Minibinder design against a Salinisphaera small heat shock protein

The target was a molecular chaperone, a small heat shock protein from Salinisphaera.

Target sequence: MADNRKTPKPRHNPFRGFLDVMSEMSRAQEQWMKGGGKVSGSGRTHAGAYVPPADIFAIGQDLIVRCEVPGVRSEDVSVTVASSVLTISGRRSSELNEDEVLYYTRERVYGEFRRAMILPNGVDESDINATVRNGLLEIRVSGGAAAKPHAISVVDQNED

Starting binder: SATEELKRFLRDVARAFGVDIPENVDVSSSLAGLLTVLREQYSDEETAAIVREALRYWERLQRRRRRQ

Predicted complex (target, then binder):
């Protein structure tokens, strides 16, 4: 029964607060986008941009992102880097006339999408290659898996 | 360690905003990057409020770990 939504009290269960913080951040994001953006009252067919599923992994020193964008053409997806943030954005269209559709099951997500990833320092646009093939966006960040805090650059002495 | 716990926490917070932080990104860069994304979507005042809520949660997490 204890109200654990706000005050940090010693005997409280910190895990209860995690959900509160995540819920407040998600609500605040939605509220502020509605209040500050052009979405209040009209124009939005979906609540905000959805996050496409992705795998993010390393091969050697390269960081690889594989992001599912089924039915999205390369001209409808954007990959940008600014201030060490890589952003994938775009729009996925169902191409269905919603006025004529009666859904029995609706699981596929359409509309605007966005997913961001923070990169280590020192990565710029010239390090990034992006391709779309068969609904899969693949981004390779050359050197993106190098550990900046462990080394300024991975300079191996090859005569070792 | 406290650094690894903080990195994990920042990754969890970032995920709530659709932001991935790979494990090779240090705490400083993670904070800077997350703030960059938040400031693109929110005012400075709103961003400060989000940071305050995350810090409060972080403090609760730290107290729980001390008791275990």
């Amino acid at each position: 029964m204890a109200d654990n939504r706000k005050t940090p009290k010693p005997r409280h269960n910190p895990f209860r607060g995690f959900l509160d913080v995540m819920s407040e951040m998600s609500r605040a994001q939605e509220q502020w986008m509605k209040g500050g953006g052009k979405v209040s009252g009209s124009g939005r067919t979906h609540a905000g941009a959805y996050v496409p599923p992705a795998d993010i992994f390393a091969i050697g020193q390269d960081l690889i992102v594989r992001c599912e964008v089924p039915g999205v053409r390369s001209e409808d997806v954007s990959v940008t880097v600014a201030s060490s943030v890589l952003t994938i954005s775009g729009r996925r269209s169902s191409e269905l006339n919603e006025d004529e559709v009666l859904y029995y099951t609706r699981e596929r997500v359409y509309g605007e999408f966005r997913r961001a990833m923070i990169l280590p320092n020192g990565v710029d646009e010239s390090d990034i290659n992006a391709t779309v093939r068969n609904g899969l966006l693949e981004i390779r960040v050359s050197g993106g898996a190098a550990a900046k805090p462990h080394a300024i650059s991975v300079v191996d002495q090859n005569e070792d | 360690s406290a650094t690894e716990e903080l990195k994990r926490f920042l990754r969890d917070v970032a995920r709530a905003f659709g932001v991935d932080i790979p494990e090779n990104v240090d705490v400083s860069s993670s904070l800077a990057g997350l703030l960059t994304v938040l400031r693109e979507q929110y005012s400075d005042e709103e961003t400060a409020a989000i940071v305050r809520e995350a810090l409060r949660y972080w403090e609760r997490l730290q107290r729980r770990r001390r008791r275990q």

All structures and binding effects here were computed, and none was measured.

Step 1. N24V, V37L and R67V together were predicted to impair binding severely. No reliable pose emerged for the variant. Binder Asn24 had hydrogen-bonded from a loop to the backbone of target Gly144 and Ala146, which a valine side chain cannot do. Binder Val37, in helix 2, had rested against target Val85, while Arg67 in helix 3 had no stable partner. No single swap could be blamed, and the starting design remained the running best.

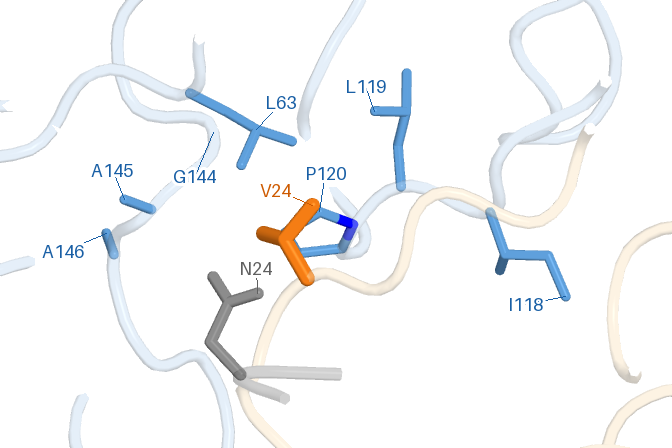
N24V near target Pro120, Gly144 and Ala146, with the variant laid onto the earlier pose (old side chain gray, new one orange, target residues blue). In every panel, a dashed line is a polar contact in that particular model; a bond that most other predictions lack is treated as absent in the text.

Step 2. The E46Q, Y57G variant gave no predicted gain or loss and was set aside. In helix 3, binder Glu46 had leaned on target Trp32 and binder Tyr57 on target Phe18. In the shifted pose, Gln46 only grazed target Val39 and Gly57 target Val21. Losing a whole aromatic ring at no evident cost suggested that this contact carried little weight.

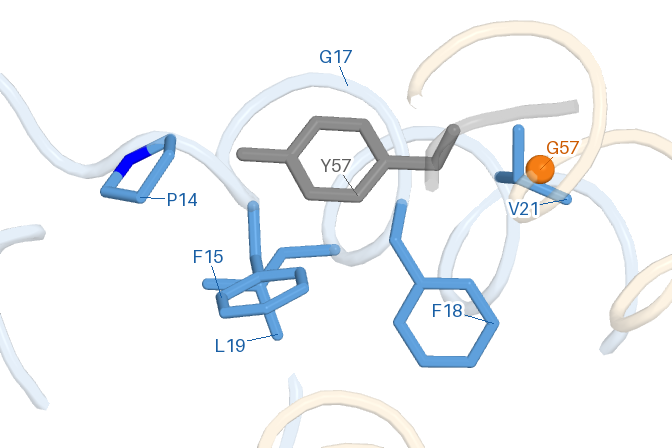
Y57G beside target Phe18 and Val21.

Step 3. The N24E, Y42F, I50L variant was predicted to bind less strongly and was dropped. Binder Glu24 lost the hydrogen bonds to the target backbone, as a carboxylate cannot donate them, and merely brushed target Pro120, Gly144 and Ala145. Binder positions 42 (loop) and 50 (helix 3) lost their contacts with target Gln29 and Met25, respectively. The pose moved, and binder Pro22 left target Leu63. Any of these losses might have contributed.

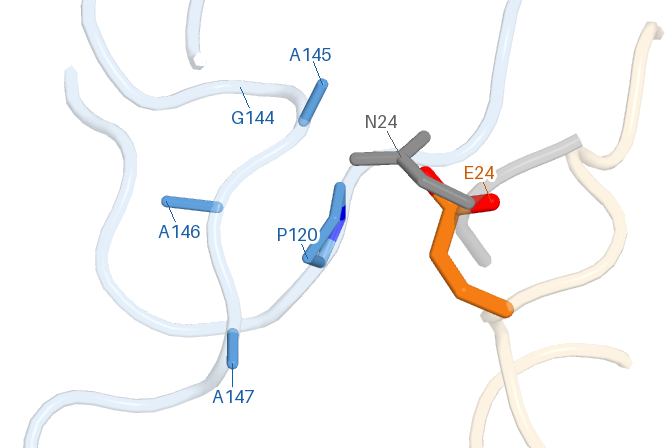
N24E near target Pro120, Gly144 and Ala145.

Step 4. R64E made no difference to predicted binding and was not kept. Binder Arg64, late in helix 3, had only skimmed target Pro14, and glutamate found no lasting partner in the shifted pose. This peripheral position seemed indifferent to the sign of its charge.

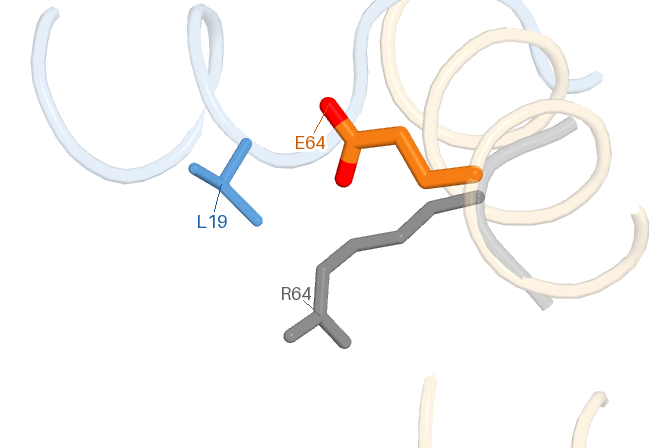
R64E near target Leu19, with the old binder laid onto the new pose.

Step 5. The V19Y, D26I, G33Y variant was predicted to bind far worse and was dropped. It could not be placed reliably on the target. Binder Val19, in a loop, had nestled against the target strand at Ala116 and Ile118. Binder Gly33, in helix 2, had lightly touched target Val85 and Ile118, and the loop residue Asp26 had no regular contact. Two bulky tyrosines near this strand may have crowded it, though neither was tested alone.

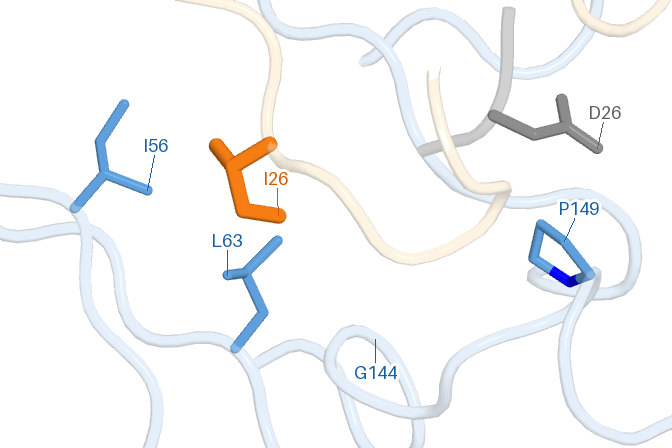
D26I with target Ile56, Leu63, Gly144 and Pro149, the variant laid onto the earlier pose.

Step 6. The V25A, L61M variant was expected to bind much less strongly and was also dropped. No trustworthy pose was found. Binder Val25, in the loop, had sat against target Ile118 and Pro120, whereas Leu61 in helix 3 had scarcely reached target Pro14. Lost hydrophobic bulk at position 25 was the likelier cause, although the pairing left this unproven.

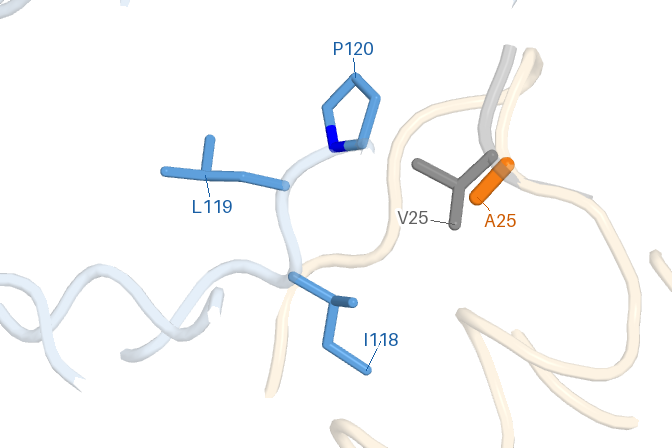
V25A beside target Ile118, Leu119 and Pro120, with the variant laid onto the earlier pose.

Step 7. V19M, L61R and R64K together impaired computed binding and were not kept. Binder Met19 still met target Ala116 but lost Ile118, and binder positions 61 and 64 gave up their faint contacts with target Pro14. As the pose shifted, binder Glu53 reached target Phe18 and binder Pro22 left target Leu63. Both larger residues tried at position 19 had come in designs predicted to be weaker, hinting that compact valine suited the strand better.

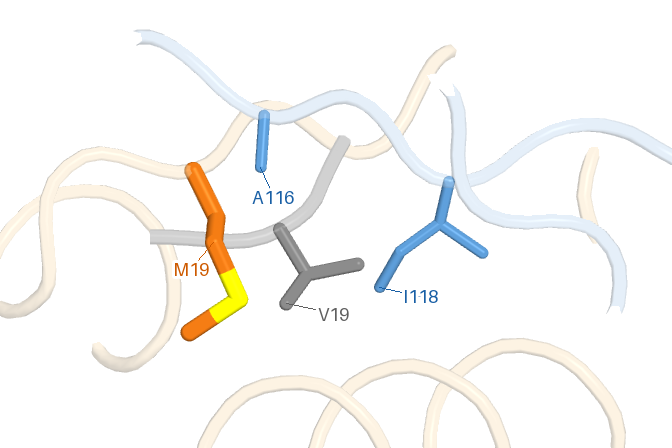
V19M beside target Ala116 and Ile118.

Step 8. The S30A variant was a keeper, predicted to bind better, and became the running best. Binder position 30, in helix 2, only brushed target Ile118 both before and after. The pose shifted, and binder Asn24 gained contact with target Pro120. Alanine favors helices and needs no polar partner beside a hydrophobic residue, which may have helped, but the contacts alone did not explain the gain.

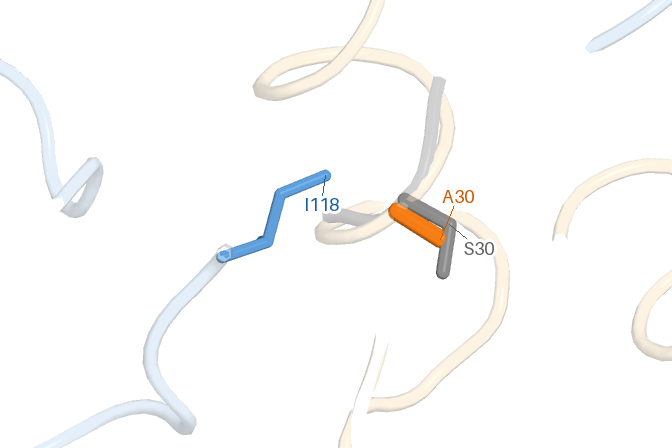
S30A beside target Ile118, with the old binder laid onto the new pose.

Step 9. The A16L, L35A variant was predicted to bind less strongly and was dropped. In helix 1, binder Leu16 reached target Phe18, where alanine had made no stable contact, and in the shifted pose binder Ile50 met target Phe15. Binder position 35, in helix 2, had no lasting target contact either way. The added contacts did not explain the loss; removing Leu35 might have loosened the binder's own fold.

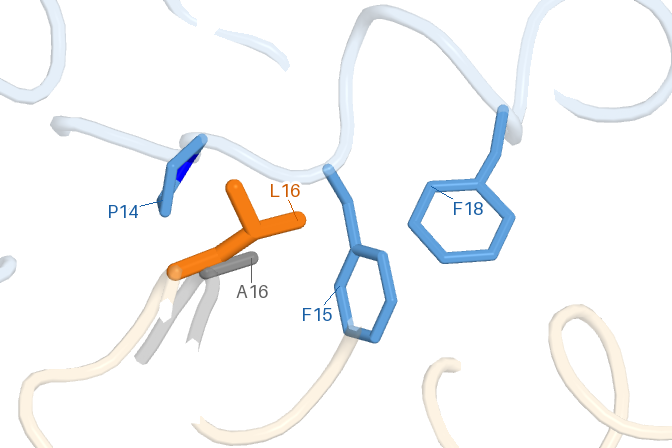
A16L near target Pro14, Phe15 and Phe18, with the old binder laid onto the new pose.

Step 10. Y42F with L55A made no difference to modelled binding, so the running best stood. Binder Tyr42 had lain against target His46, and phenylalanine settled against target Thr45 instead. Binder position 55, in helix 3, held no steady contact before or after, while the change of pose brought binder Asp12 to target Phe15. The ring at 42 seemed to trade one neighbor for another at little cost.

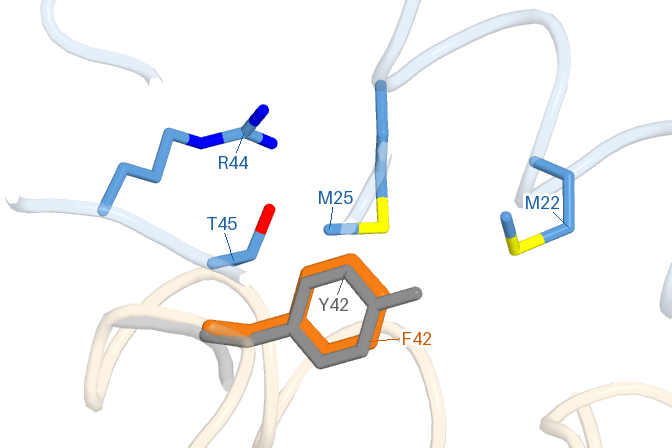
Y42F near target Arg44 and Thr45, with the old binder laid onto the new pose.

Step 11. The Q41L, E53Y variant was predicted to bind better and became the running best. In helix 2, binder Leu41 kept glutamine's contacts with target Thr45 and Arg114 but not His46. In helix 3, binder Tyr53 engaged target Phe15 and Phe18, where glutamate had lacked a stable partner. The pose shifted, binder Asp12 made a backbone hydrogen bond with target Asn13, and binder Phe17 and Glu46 met target Leu19 and Met22, respectively. An aromatic ring plausibly suited the two phenylalanines, but the credit belonged to the pair of swaps.

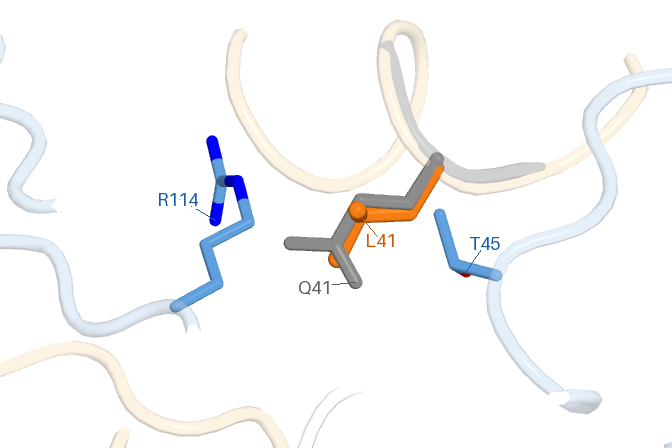
Q41L beside target Thr45 and Arg114, with the old binder laid onto the new pose.

Step 12. The E23P, T36Y, E46Q variant was expected to bind more strongly and took over as the running best. Binder Tyr36, in helix 2, extended threonine's contact with target Val85 to Ala82 and Ser83. Binder position 23 still lacked a stable partner, though proline may have stiffened the loop, and its neighbor Pro22 gained contact with target Leu63. Binder Glu46 had touched target Met22, hydrogen-bonded to Ser26 and formed a salt bridge with Arg44; glutamine only grazed target Ser26 and Gln29. Binder Glu40 also lost its salt bridge to target Arg114. Broader nonpolar contact may have outweighed these polar losses.

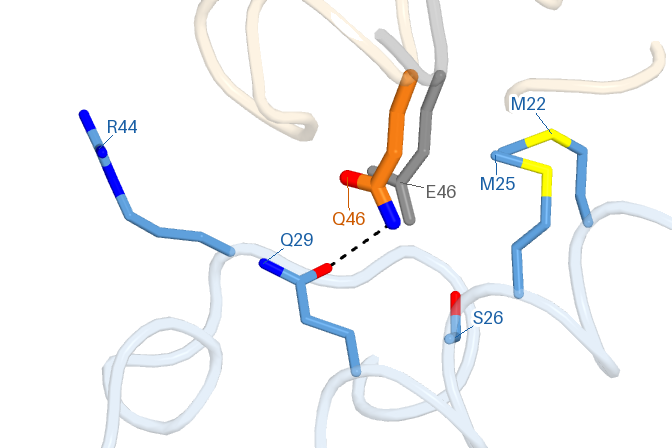
E46Q among target Met22, Ser26, Gln29 and Arg44.

Step 13. N24Q made no difference to predicted binding and was not kept. Binder Gln24 stayed against target Pro120 and added Ala145, but lost the hydrogen bonds to the backbone of target Gly144 and Ala146. Binder Asp26 gained a hydrogen bond to target Asn121. Asparagine's bonds thus looked replaceable, and their loss alone was unlikely to explain steps 1 and 3.

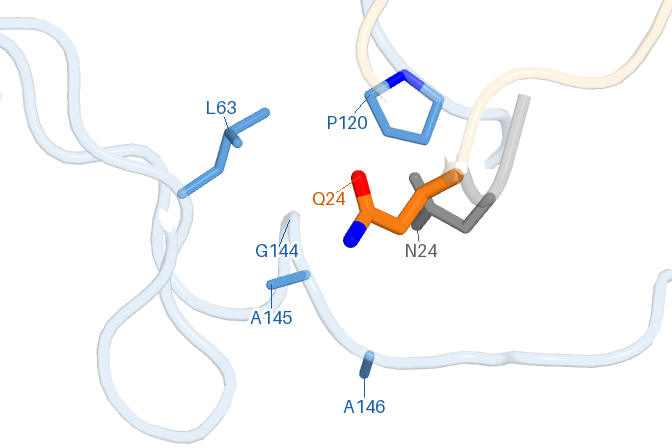
N24Q beside target Pro120, Gly144, Ala145 and Ala146.

Step 14. The Q46E, I50L, Y53A variant brought no predicted gain or loss and was set aside. Binder Ala53 left target Phe15 and Phe18 for Glu24 and Met25. Binder Leu50 exchanged faint contacts with target Phe18 and Met22 for a firmer one with Met25, and binder Glu46 moved to target Trp32. In this new pose, binder Phe9, Asp12 and Ala16 met target Val21, Phe18 and Met22, respectively. This region apparently accepted several arrangements, and Tyr53 was not indispensable.

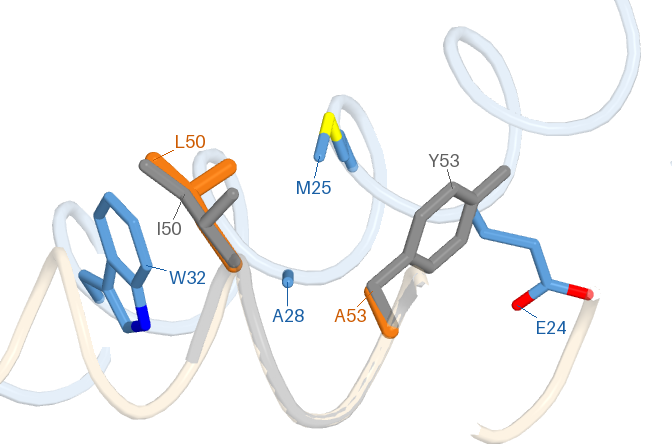
Y53A and I50L near target Glu24, Met25 and Trp32, with the old binder laid onto the new pose.

Step 15. The Y42F variant was predicted to bind about as strongly as the running best, which stayed. Binder Tyr42 had both rested on and hydrogen-bonded to target His46, while phenylalanine, lacking the hydroxyl, held no stable contact. Tested alone, the swap suggested that this interaction added little.

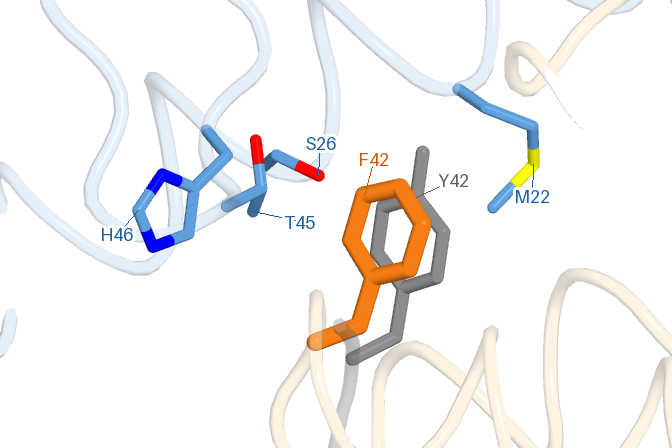
Y42F near target Thr45 and His46.

Step 16. Y42F with A49G left computed binding essentially unchanged and was not carried forward. In a shifted pose, binder Phe42 traded target His46 for Met22. Binder Gly49, in helix 3, lost alanine's light contacts with target Phe18 and Met25. Neither set of old contacts appeared essential.

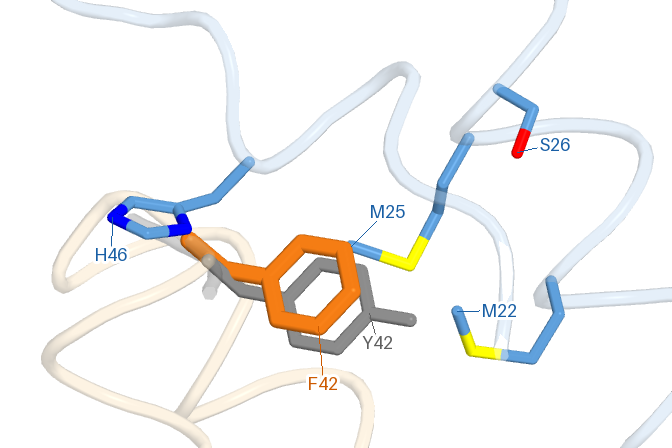
Y42F among target Met22, Met25, Ser26 and His46.

Step 17. The Q46E variant showed no predicted gain or loss, and glutamine stayed. Binder Gln46 had brushed target Ser26 and Gln29; glutamate brushed target Met25 and Gln29 without restoring the salt bridge to Arg44. This reversal suggested that the gain in step 12 came from E23P, T36Y or both.

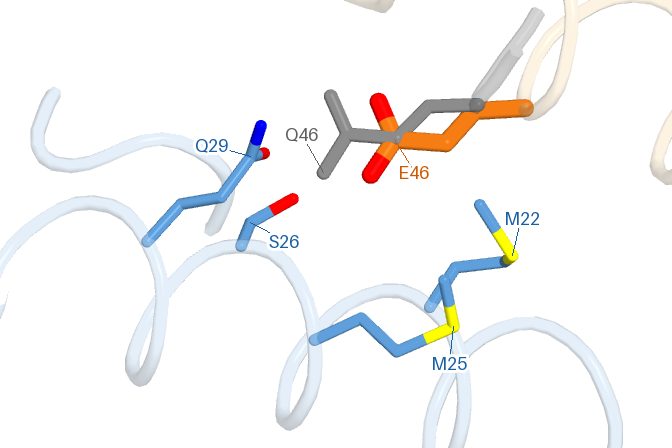
Q46E near target Met25, Ser26 and Gln29.

The overall best was the design from step 12, carrying E23P, S30A, T36Y, Q41L, E46Q and E53Y. It was predicted to bind far better than the start, with a confidently modelled interface.

Final binder: SATEELKRFLRDVARAFGVDIPPNVDVSSALAGLLYVLRELYSDEQTAAIVRYALRYWERLQRRRRRQ

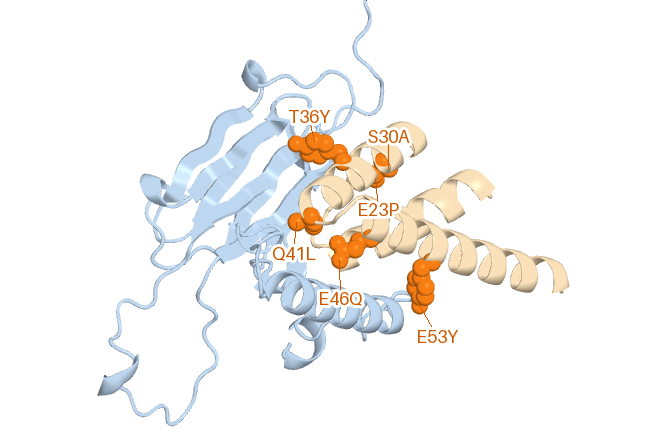
The final complex, with the target pale blue, the binder pale orange and side chains that differ from the start as orange spheres.

The predictions favored a binder loop running along the target strand from Arg115 to Ile118. Binder Gly18 and Asp20 supplied backbone hydrogen bonds, and Asp20 also formed a salt bridge with target Arg115. Binder Val19, Ile21 and Val25 covered target Ile118 with compact hydrophobic side chains, and binder Pro22 met target Leu63 and Met117. Of these, only positions 19 and 25 were varied. Position 24 accepted either neutral amide.

Nearby, the predictions favored alanine at binder position 30 and, as parts of combined swaps, proline at 23, tyrosine at 36 over target Ala82, Ser83 and Val85, leucine at 41 against target Arg114, and tyrosine at 53 by target Phe15 and Phe18. Binder positions 42, 46, 57 and 64 looked tolerant. The changes to avoid, each seen only in combination, were larger residues at 16, 19, 33 or 37, smaller ones at 25 or 35, and valine or glutamate at 24.